User: How can a small protein grip a surface that sets greasy side chains beside charges of both signs? Oily residues want close, dry contact, while the charges want partners, and a strand's backbone may want hydrogen bonds too. The target is an ImmA/IrrE family metallo-endopeptidase from Enterococcus cecorum, and the binder is a 70-residue minibinder.
Target sequence: MNKALIDELIEKLVKECGTRDPFKIARQKNIIVLEEPLKEIKGYYNKIKRIQMIHINDELEYFERMFVCAHELGHALLHPNDQTNKLSTYSTVSTLKKEGEANYFATNLIVDGTVMWEIENPTNEQIMNFYGIPREMERFINR
Starting binder: SELRRRMLEKVDEVLAGYSGDDVPDLRIALEAVVKQTLQENTPAEQRQMLADGSFVAALEATAERANAPQ

The two are predicted to dock like this:
């Protein structure tokens, strides 16, 4: 995983868009975000006629909705031509790397270290609870 | 709803300017703009966008991006 390139992308996005909100960033990047019934699927990314789309399960709670949107935005920006109809379509090392990159992107887009400085030396658990980061994403938190 | 129907009529009007094998895919993309617009805006905002032409402009911009040379 090329963390430095992903960190640079996040910094550029936040500067250009003025926000860390993945829904607002997607809007400014002309990526259509649809919240719709997806049953057991949490979300997915696809592209039709060069139009990028993010699909999010309309039953997700607030924090999971934000994380899933950020994860799919990661695919839209890092892997634009690797469209799938679910979170993971392939069981290869390349596919696992790309999922890790999307998770790293999502975690570090949502976590704003400047807001957290009011909590002197916050633990990863405090960060994850404050921003609604899934437990399995702890390894992606930049310290 | 009445606002959804009016928006879908605008999709048909924009699509009338396009032909070819990929028109069905273009329709899917434009109908996604309808869904997005309904989700992001109140009914009053939706009526305003239909009245001032900004909804049609959004459809046209999407269609141009879909057919842009790459």
């Amino acid at each position: 995983m090329n963390k430095a390139l992903i960190d640079e992308l996040i910094e550029k996005l936040v500067k250009e868009c003025g926000t860390r909100d993945p829904f607002k960033i997607a809007r400014q990047k002309n990526i259509i975000v649809l919240e719709e019934p997806l049953k057991e699927i949490k979300g997915y990314y696809n592209k039709i006629k060069r139009i990028q789309m993010i699909h999010i399960n309309d039953e997700l709670e607030y924090f999971e909705r934000m994380f899933v949107c950020a994860h799919e935005l990661g695919h839209a920006l890092l892997h634009p031509n690797d469209q799938t109809n679910k979170l993971s379509t392939y069981s290869t090392v390349s596919t696992l790397k790309k999922e890790g990159e999307a998770n790293y992107f999502a975690t570090n887009l949502i976590v704003d270290g400047t807001v957290m400085w009011e909590i002197e030396n916050p633990t990863n658990e405090q960060i994850m609870n404050f921003y609604g980061i899934p437990r399995e994403m702890e390894r992606f938190i930049n310290r | 709803s009445e606002l959804r129907r009016r928006m879908l009529e605008k999709v048909d009007e924009v699509l009338a300017g396009y032909s070819g094998d990929d028109v069905p895919d273009l329709r899917i993309a434009l109908e996604a703009v309808v869904k997005q617009t309904l989700q992001e805006n109140t009914p009053a905002e939706q009526r305003q966008m239909l009245a001032d032409g900004s909804f049609v402009a959004a459809l046209e911009a999407t269609a141009e991006r879909a057919n842009a040379p790459q």

Expert: The target's greasy residues here are Ile32, Val33, Leu34, Ile48, Ile51 and Met53. Around them lie basic Arg27, Lys49 and Arg50, and acidic Glu35 and Glu36. The binder meets them mainly with helix 2 and helix 4. All structures and outcomes discussed here are computed, with each verdict on binding inferred from a modelled interface; none is a laboratory measurement.

User: Start with a pair: L26K in helix 2 and A68L in the loop after helix 4. What happens?

Expert: This variant is expected to be a much weaker binder, so the starting design remains the best. Binder Leu26 only grazes target Lys49, and Lys26 finds no lasting partner. Leu68 does pack on Arg50, and binder Lys35 gains a salt bridge with Glu36. However, hydrogen bonds from Ala66's backbone to Arg50 and from Asn67 to Lys49 disappear. A likely factor is the repulsion between Lys26 and Lys49, though the pair can't be separated here.

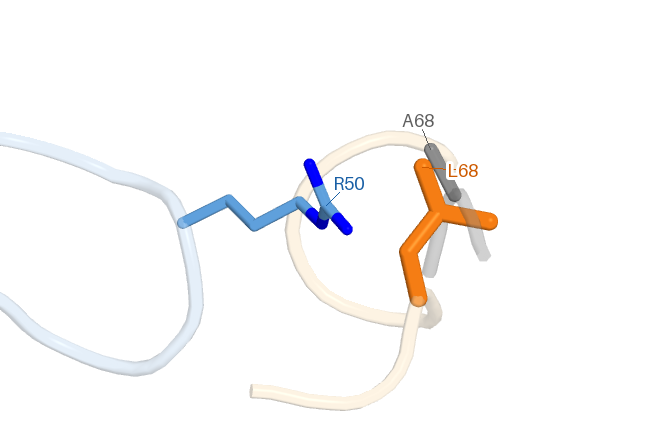
Close-up of A68L beside target residue Arg50, with the old side chain in gray, the new one in orange and the target in blue. In every panel, a dashed line is a polar contact in that particular model; a bond that most other predictions lack is treated as absent in the text.

User: What about L26R by itself?

Expert: Predicted affinity falls steeply, and the substitution is not kept. Arg26 settles on no target residue, and the same two hydrogen bonds, from Ala66 and Asn67, are lost. Gln36 gains one to the backbone of Val33, which evidently doesn't compensate. As with lysine, the plausible problem is a positive charge placed near Lys49.

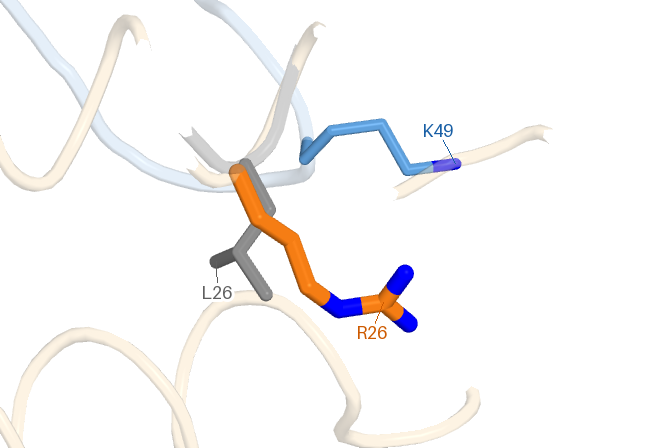
Close-up of L26R, with target residue Lys49.

User: Next is A32P, in the middle of helix 2.

Expert: It is predicted to destabilize the complex severely, so Ala32 stays. That alanine packs on Ile32 and Met53 of the target; with proline, the model can't place the residue reliably. Proline fits poorly inside a helix, so a disturbed helix 2 is the probable cause.

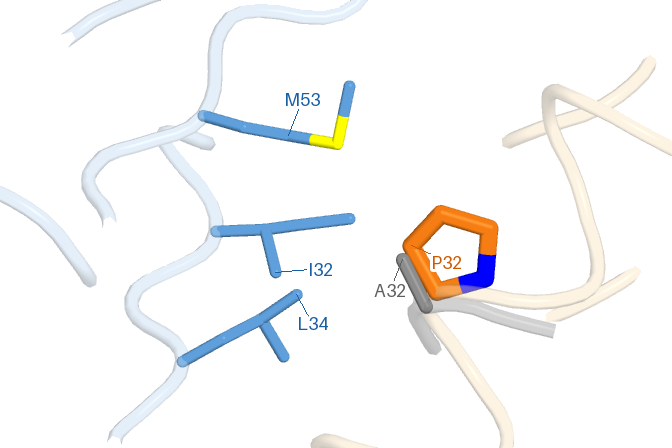
Close-up of A32P, with target residues Ile32, Leu34 and Met53.

User: And Q39D, also in helix 2?

Expert: This variant is predicted to diminish binding greatly, and the starting design still leads. Gln39's side chain hydrogen-bonds to the backbone of Glu35, whereas Asp39 merely skims that residue. Ala32 and Lys35 pick up contacts with Leu34, Glu35 and Glu36, but the prediction remains poor. The new negative charge probably sits badly near acidic Glu35.

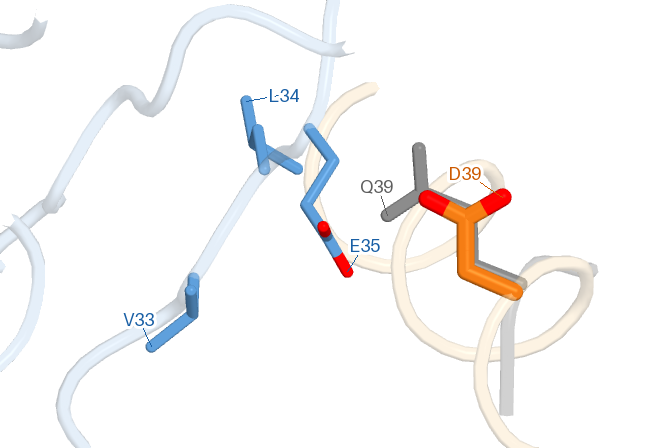
Close-up of Q39D, with target residues Val33, Leu34 and Glu35.

User: Now two aromatic residues together: Q36Y in helix 2 and A66F in helix 4.

Expert: Predicted affinity rises, and this variant becomes the best design so far. Gln36 packs on Ile32; Tyr36 keeps that contact and adds a hydrogen bond to Arg27. Ala66 touches Lys49 and Ile51, and Phe66 reaches Ile48 as well. There are costs: Ala66's backbone hydrogen bond to Arg50, Asn67's bond to Lys49, and some packing on Lys49 by Asp22 and Asp25. Gln39 also gains a hydrogen bond to the backbone of Val33. The larger aromatic surfaces plausibly outweigh the losses, but the credit belongs to the pair.

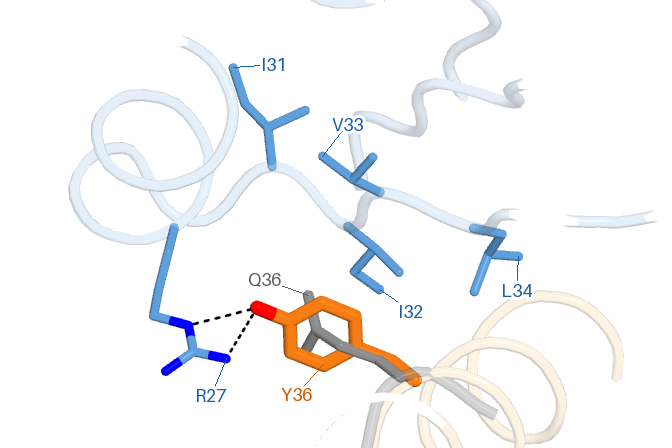
Close-up of Q36Y, with target residues Arg27, Ile31, Ile32, Val33 and Leu34.

User: On that new background, try A29L in helix 2 with Q70H at the chain's end.

Expert: The pair is expected to be a far weaker binder, and neither substitution is carried forward. Ala29 packs on Ile51, and Gln70 lightly touches Arg50. After the change, neither residue has a dependable position. Leucine is greasy enough for Ile51, so its bulk may be the trouble, but Q70H could also contribute.

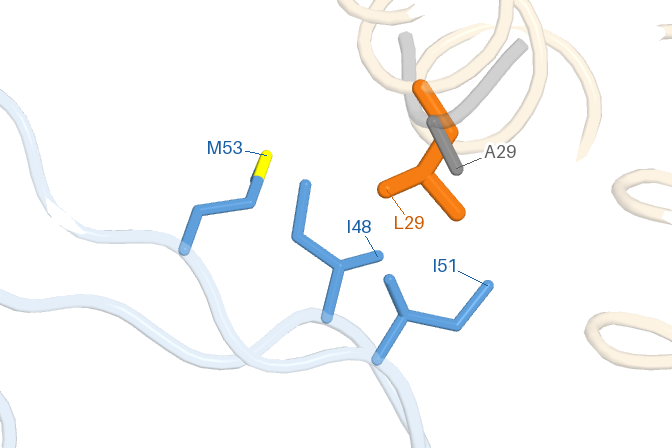
Close-up of A29L, with target residues Ile48, Ile51 and Met53.

User: Back to position 39: what does Q39E do?

Expert: It is predicted to weaken binding by a large margin, so Gln39 stays. In the best design so far, Gln39 hydrogen-bonds to the backbone of Val33 and Glu35 and packs on Glu35. Glu39 is almost the same size, yet the model loses confidence in its placement. That points to its negative charge, close to Glu35, as the likely fault.

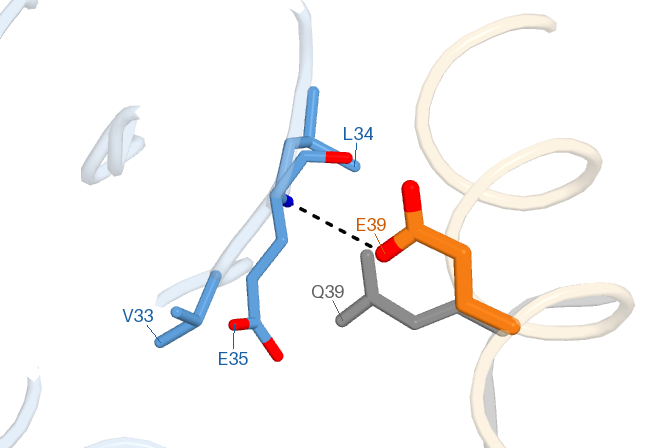
Close-up of Q39E, with target residues Val33, Leu34 and Glu35.

User: Then remove the charge and the polarity together, with Q39L.

Expert: Predicted affinity again drops heavily, and the best design so far is unchanged. Leu39 has no trustworthy placement in the model. Its side chain cannot form the hydrogen bonds that Gln39 makes to the backbone of Val33 and Glu35, which probably matters more than any added greasiness.

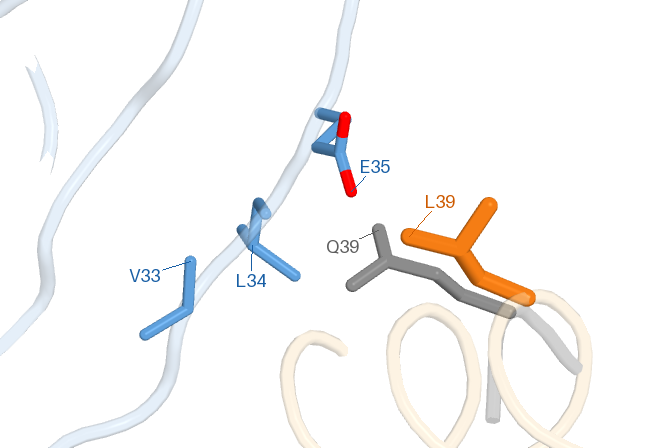
Close-up of Q39L, with target residues Val33, Leu34 and Glu35.

User: What does A68V do in the loop?

Expert: The substitution is predicted to destabilize the complex strongly, and Ala68 is retained. Ala68 has only a slight contact with Arg50. Val68 packs on Arg50 and gains a backbone hydrogen bond to it, so the listed contacts actually improve. They don't explain the poor result.

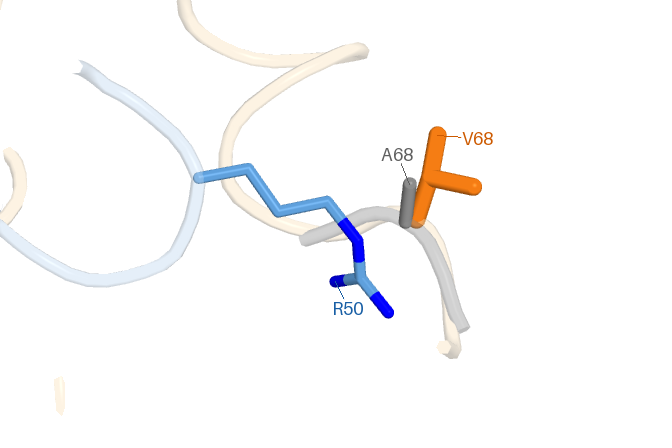
Close-up of A68V, with target residue Arg50.

User: And T62D in helix 4?

Expert: This is expected to be a much weaker binder, so the threonine remains. Thr62 packs on Ile51, while Asp62 can't be positioned with confidence. A full negative charge is a poor match for a greasy isoleucine, which may be reason enough.

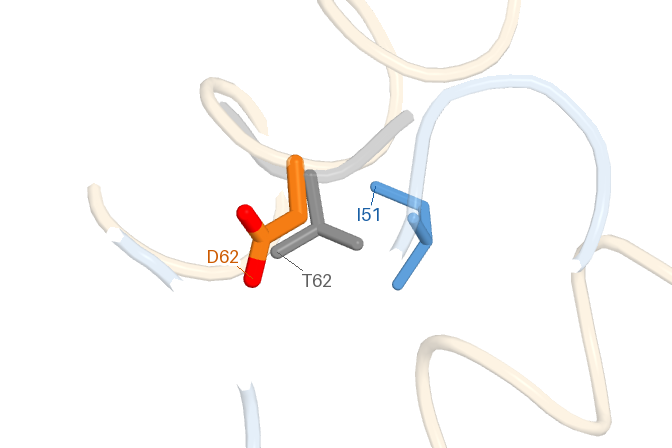
Close-up of T62D, with target residue Ile51.

User: Suppose T62R is combined with F66I, one turn further along helix 4.

Expert: Binding is predicted to diminish drastically, and both substitutions are dropped. Thr62 packs on Ile51, and Phe66 covers Ile48, Lys49 and Ile51; their replacements have no reliable placement. Arginine brings charge to a greasy contact and isoleucine gives up the aromatic ring. Either could be responsible.

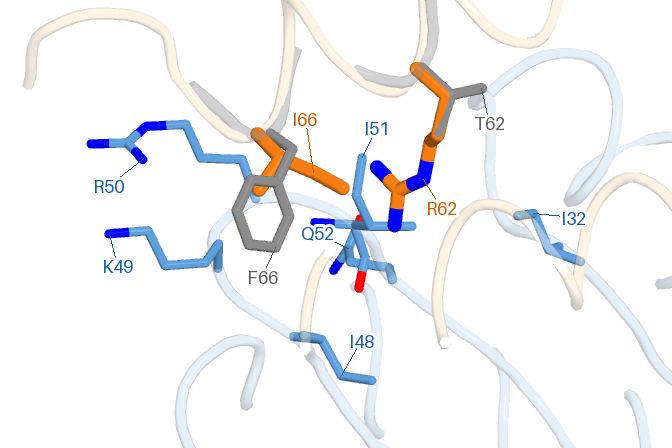
Close-up of T62R and F66I, laid onto the earlier design's position, with target residues Ile32, Ile48, Lys49, Arg50, Ile51 and Gln52.

User: Could a positive charge suit position 39? Take Q39R, together with Q70D.

Expert: Predicted affinity falls far below that of the best design so far, which stands. Both newcomers find partners: Arg39 forms a salt bridge with Glu35, and Asp70 forms one with Arg50. But Gln39's hydrogen bonds to the strand backbone vanish, as do Tyr36's contacts with Arg27 and Ile32 and Glu40's salt bridge with Arg27. The new charge pairs apparently don't repay those losses, whichever substitution causes them.

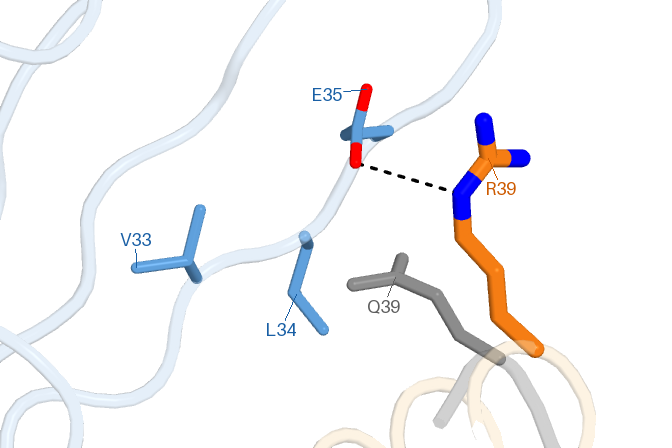
Close-up of Q39R, with target residues Val33, Leu34 and Glu35.

User: What about E40R in helix 2 with F66L in helix 4?

Expert: The pair is predicted to destabilize the complex badly, and it is discarded. Glu40 has a salt bridge with Arg27, although it also lies near like-charged Glu35. Phe66 packs on Ile48, Lys49 and Ile51. Neither replacement is placed confidently. Arg40 would probably repel Arg27, but the effect of F66L can't be told apart from it.

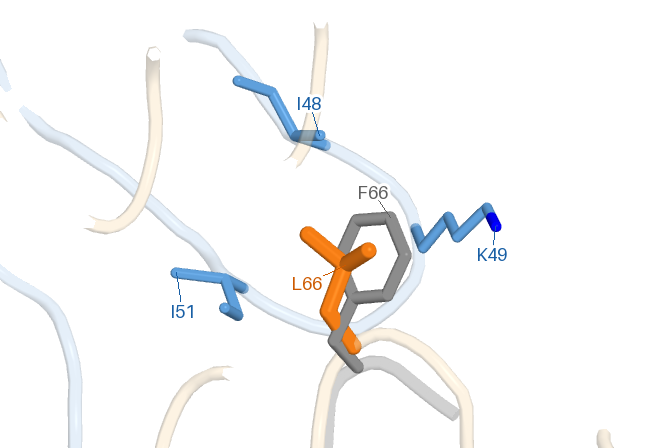
Close-up of F66L, with target residues Ile48, Lys49 and Ile51.

User: Return to position 29, this time with A29V alone.

Expert: This variant is predicted to boost binding, and it becomes the best design so far. Ala29 packs on Ile51 only; Val29 packs on both Ile48 and Ile51. The modest extra greasy surface likely suits these two isoleucines.

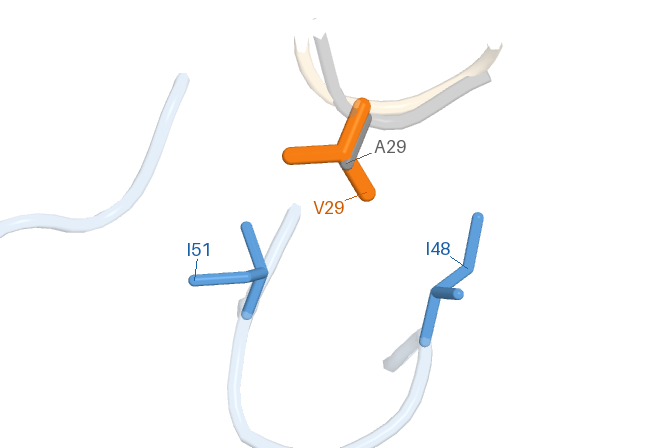
Close-up of A29V, with target residues Ile48 and Ile51.

User: With Val29 in place, what does D22N do?

Expert: It is expected to be a weaker binder, a clear decline though not among the steepest, so Asp22 stays. Asp22 forms a salt bridge with Lys49, and Asn22 makes only faint contact there. Asparagine is similar in size but uncharged, so the lost charge attraction is the probable reason.

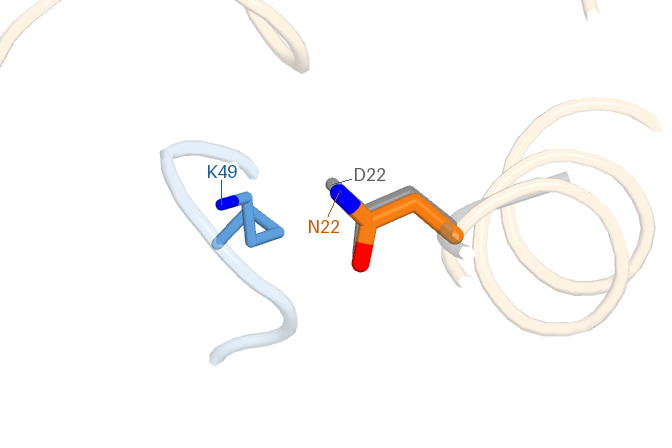
Close-up of D22N, with target residue Lys49.

User: Lysine 35 packs on a leucine. Does K35L help or hurt?

Expert: It hurts: predicted affinity sinks by a wide margin, and Lys35 is kept. Lys35 packs on Leu34, where a leucine might seem natural, yet Leu35 has no firm placement. Greasy matching alone doesn't account for this. Lysine's positive charge may suit the nearby acidic Glu35 and Glu36.

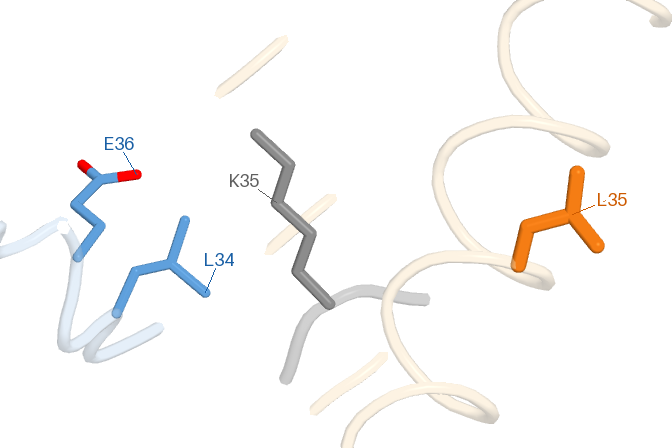
Close-up of K35L, laid onto the earlier design's position, with target residues Leu34 and Glu36.

User: How about R65K, which keeps the positive charge in helix 4?

Expert: Predicted affinity is essentially unchanged, so the substitution is not adopted. Arg65 hydrogen-bonds to the backbone of Asn30 and packs on Asn30 and Ile51. Lys65 loses the Asn30 contacts, keeps Ile51 and gains packing on Arg50. The exchange seems to balance out, with the charge preserved.

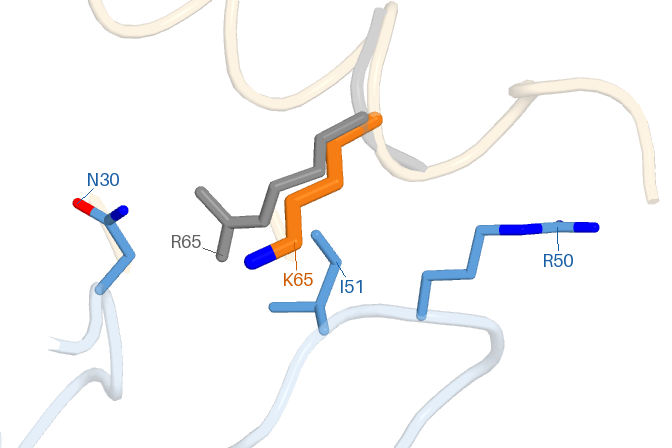
Close-up of R65K, with target residues Asn30, Arg50 and Ile51.

User: And D25T with V29K, both in helix 2?

Expert: Together they are predicted to diminish binding severely, and the best design so far keeps Asp25 and Val29. Asp25 packs on Ile48, and Val29 on Ile48 and Ile51; neither replacement is placed dependably. Lysine's charge is a likely misfit against two isoleucines, though D25T may share the blame.

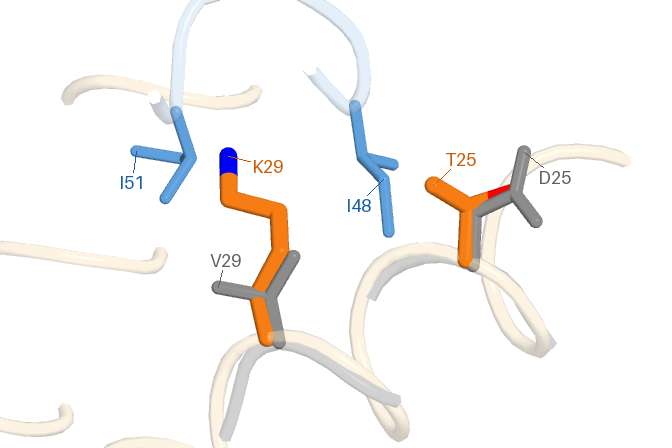
Close-up of V29K and D25T, laid onto the earlier design's position, with target residues Ile48 and Ile51.

User: Which design is best overall, and what does this target want from a binder?

Expert: The best is the variant carrying Q36Y, A66F and A29V, predicted to bind far more strongly than the starting design.
Final binder: SELRRRMLEKVDEVLAGYSGDDVPDLRIVLEAVVKYTLQENTPAEQRQMLADGSFVAALEATAERFNAPQ

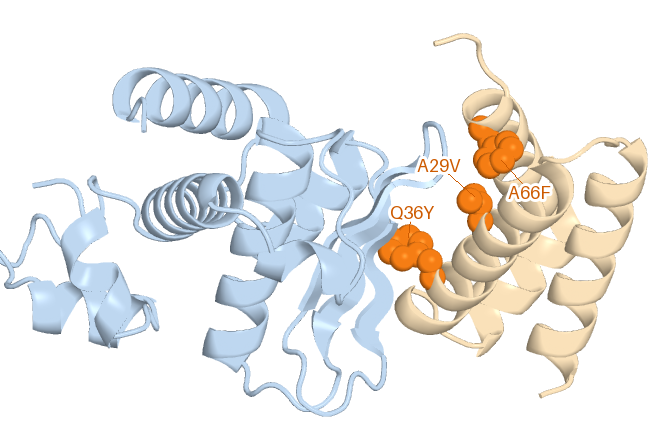
The whole final complex, with the target in pale blue, the binder in pale orange and the side chains that differ from the start as orange spheres.

User: Then which positions matter, and what should each one carry?

Expert: On helix 2, the predictions favor a compact greasy residue at 29, facing Ile48 and Ile51. Valine improves on alanine, while leucine and lysine fail in variants that also change another residue. Position 39 favors glutamine, neutral and able to hydrogen-bond to the strand backbone; aspartate, glutamate and leucine each fail alone, and arginine fails alongside Q70D. Asp22 is favored for its charge opposite Lys49, and Lys35 over leucine beside Leu34. Glu40 pairs with Arg27, but its value is less certain because E40R is tried only with F66L.

Tyrosine at 36 and phenylalanine at 66 are favored as a pair, covering Ile32 and the Ile48 to Ile51 stretch; their separate shares are unknown. On helix 4, Thr62 is preferred to aspartate against Ile51, and position 65 accepts arginine or lysine about equally.

The predictions advise against proline at 32, basic residues at 26 near Lys49, and charges set against the isoleucines. They also disfavor valine at 68, despite its added contacts. A new contact or salt bridge is therefore no guarantee of a better prediction: what it displaces counts too.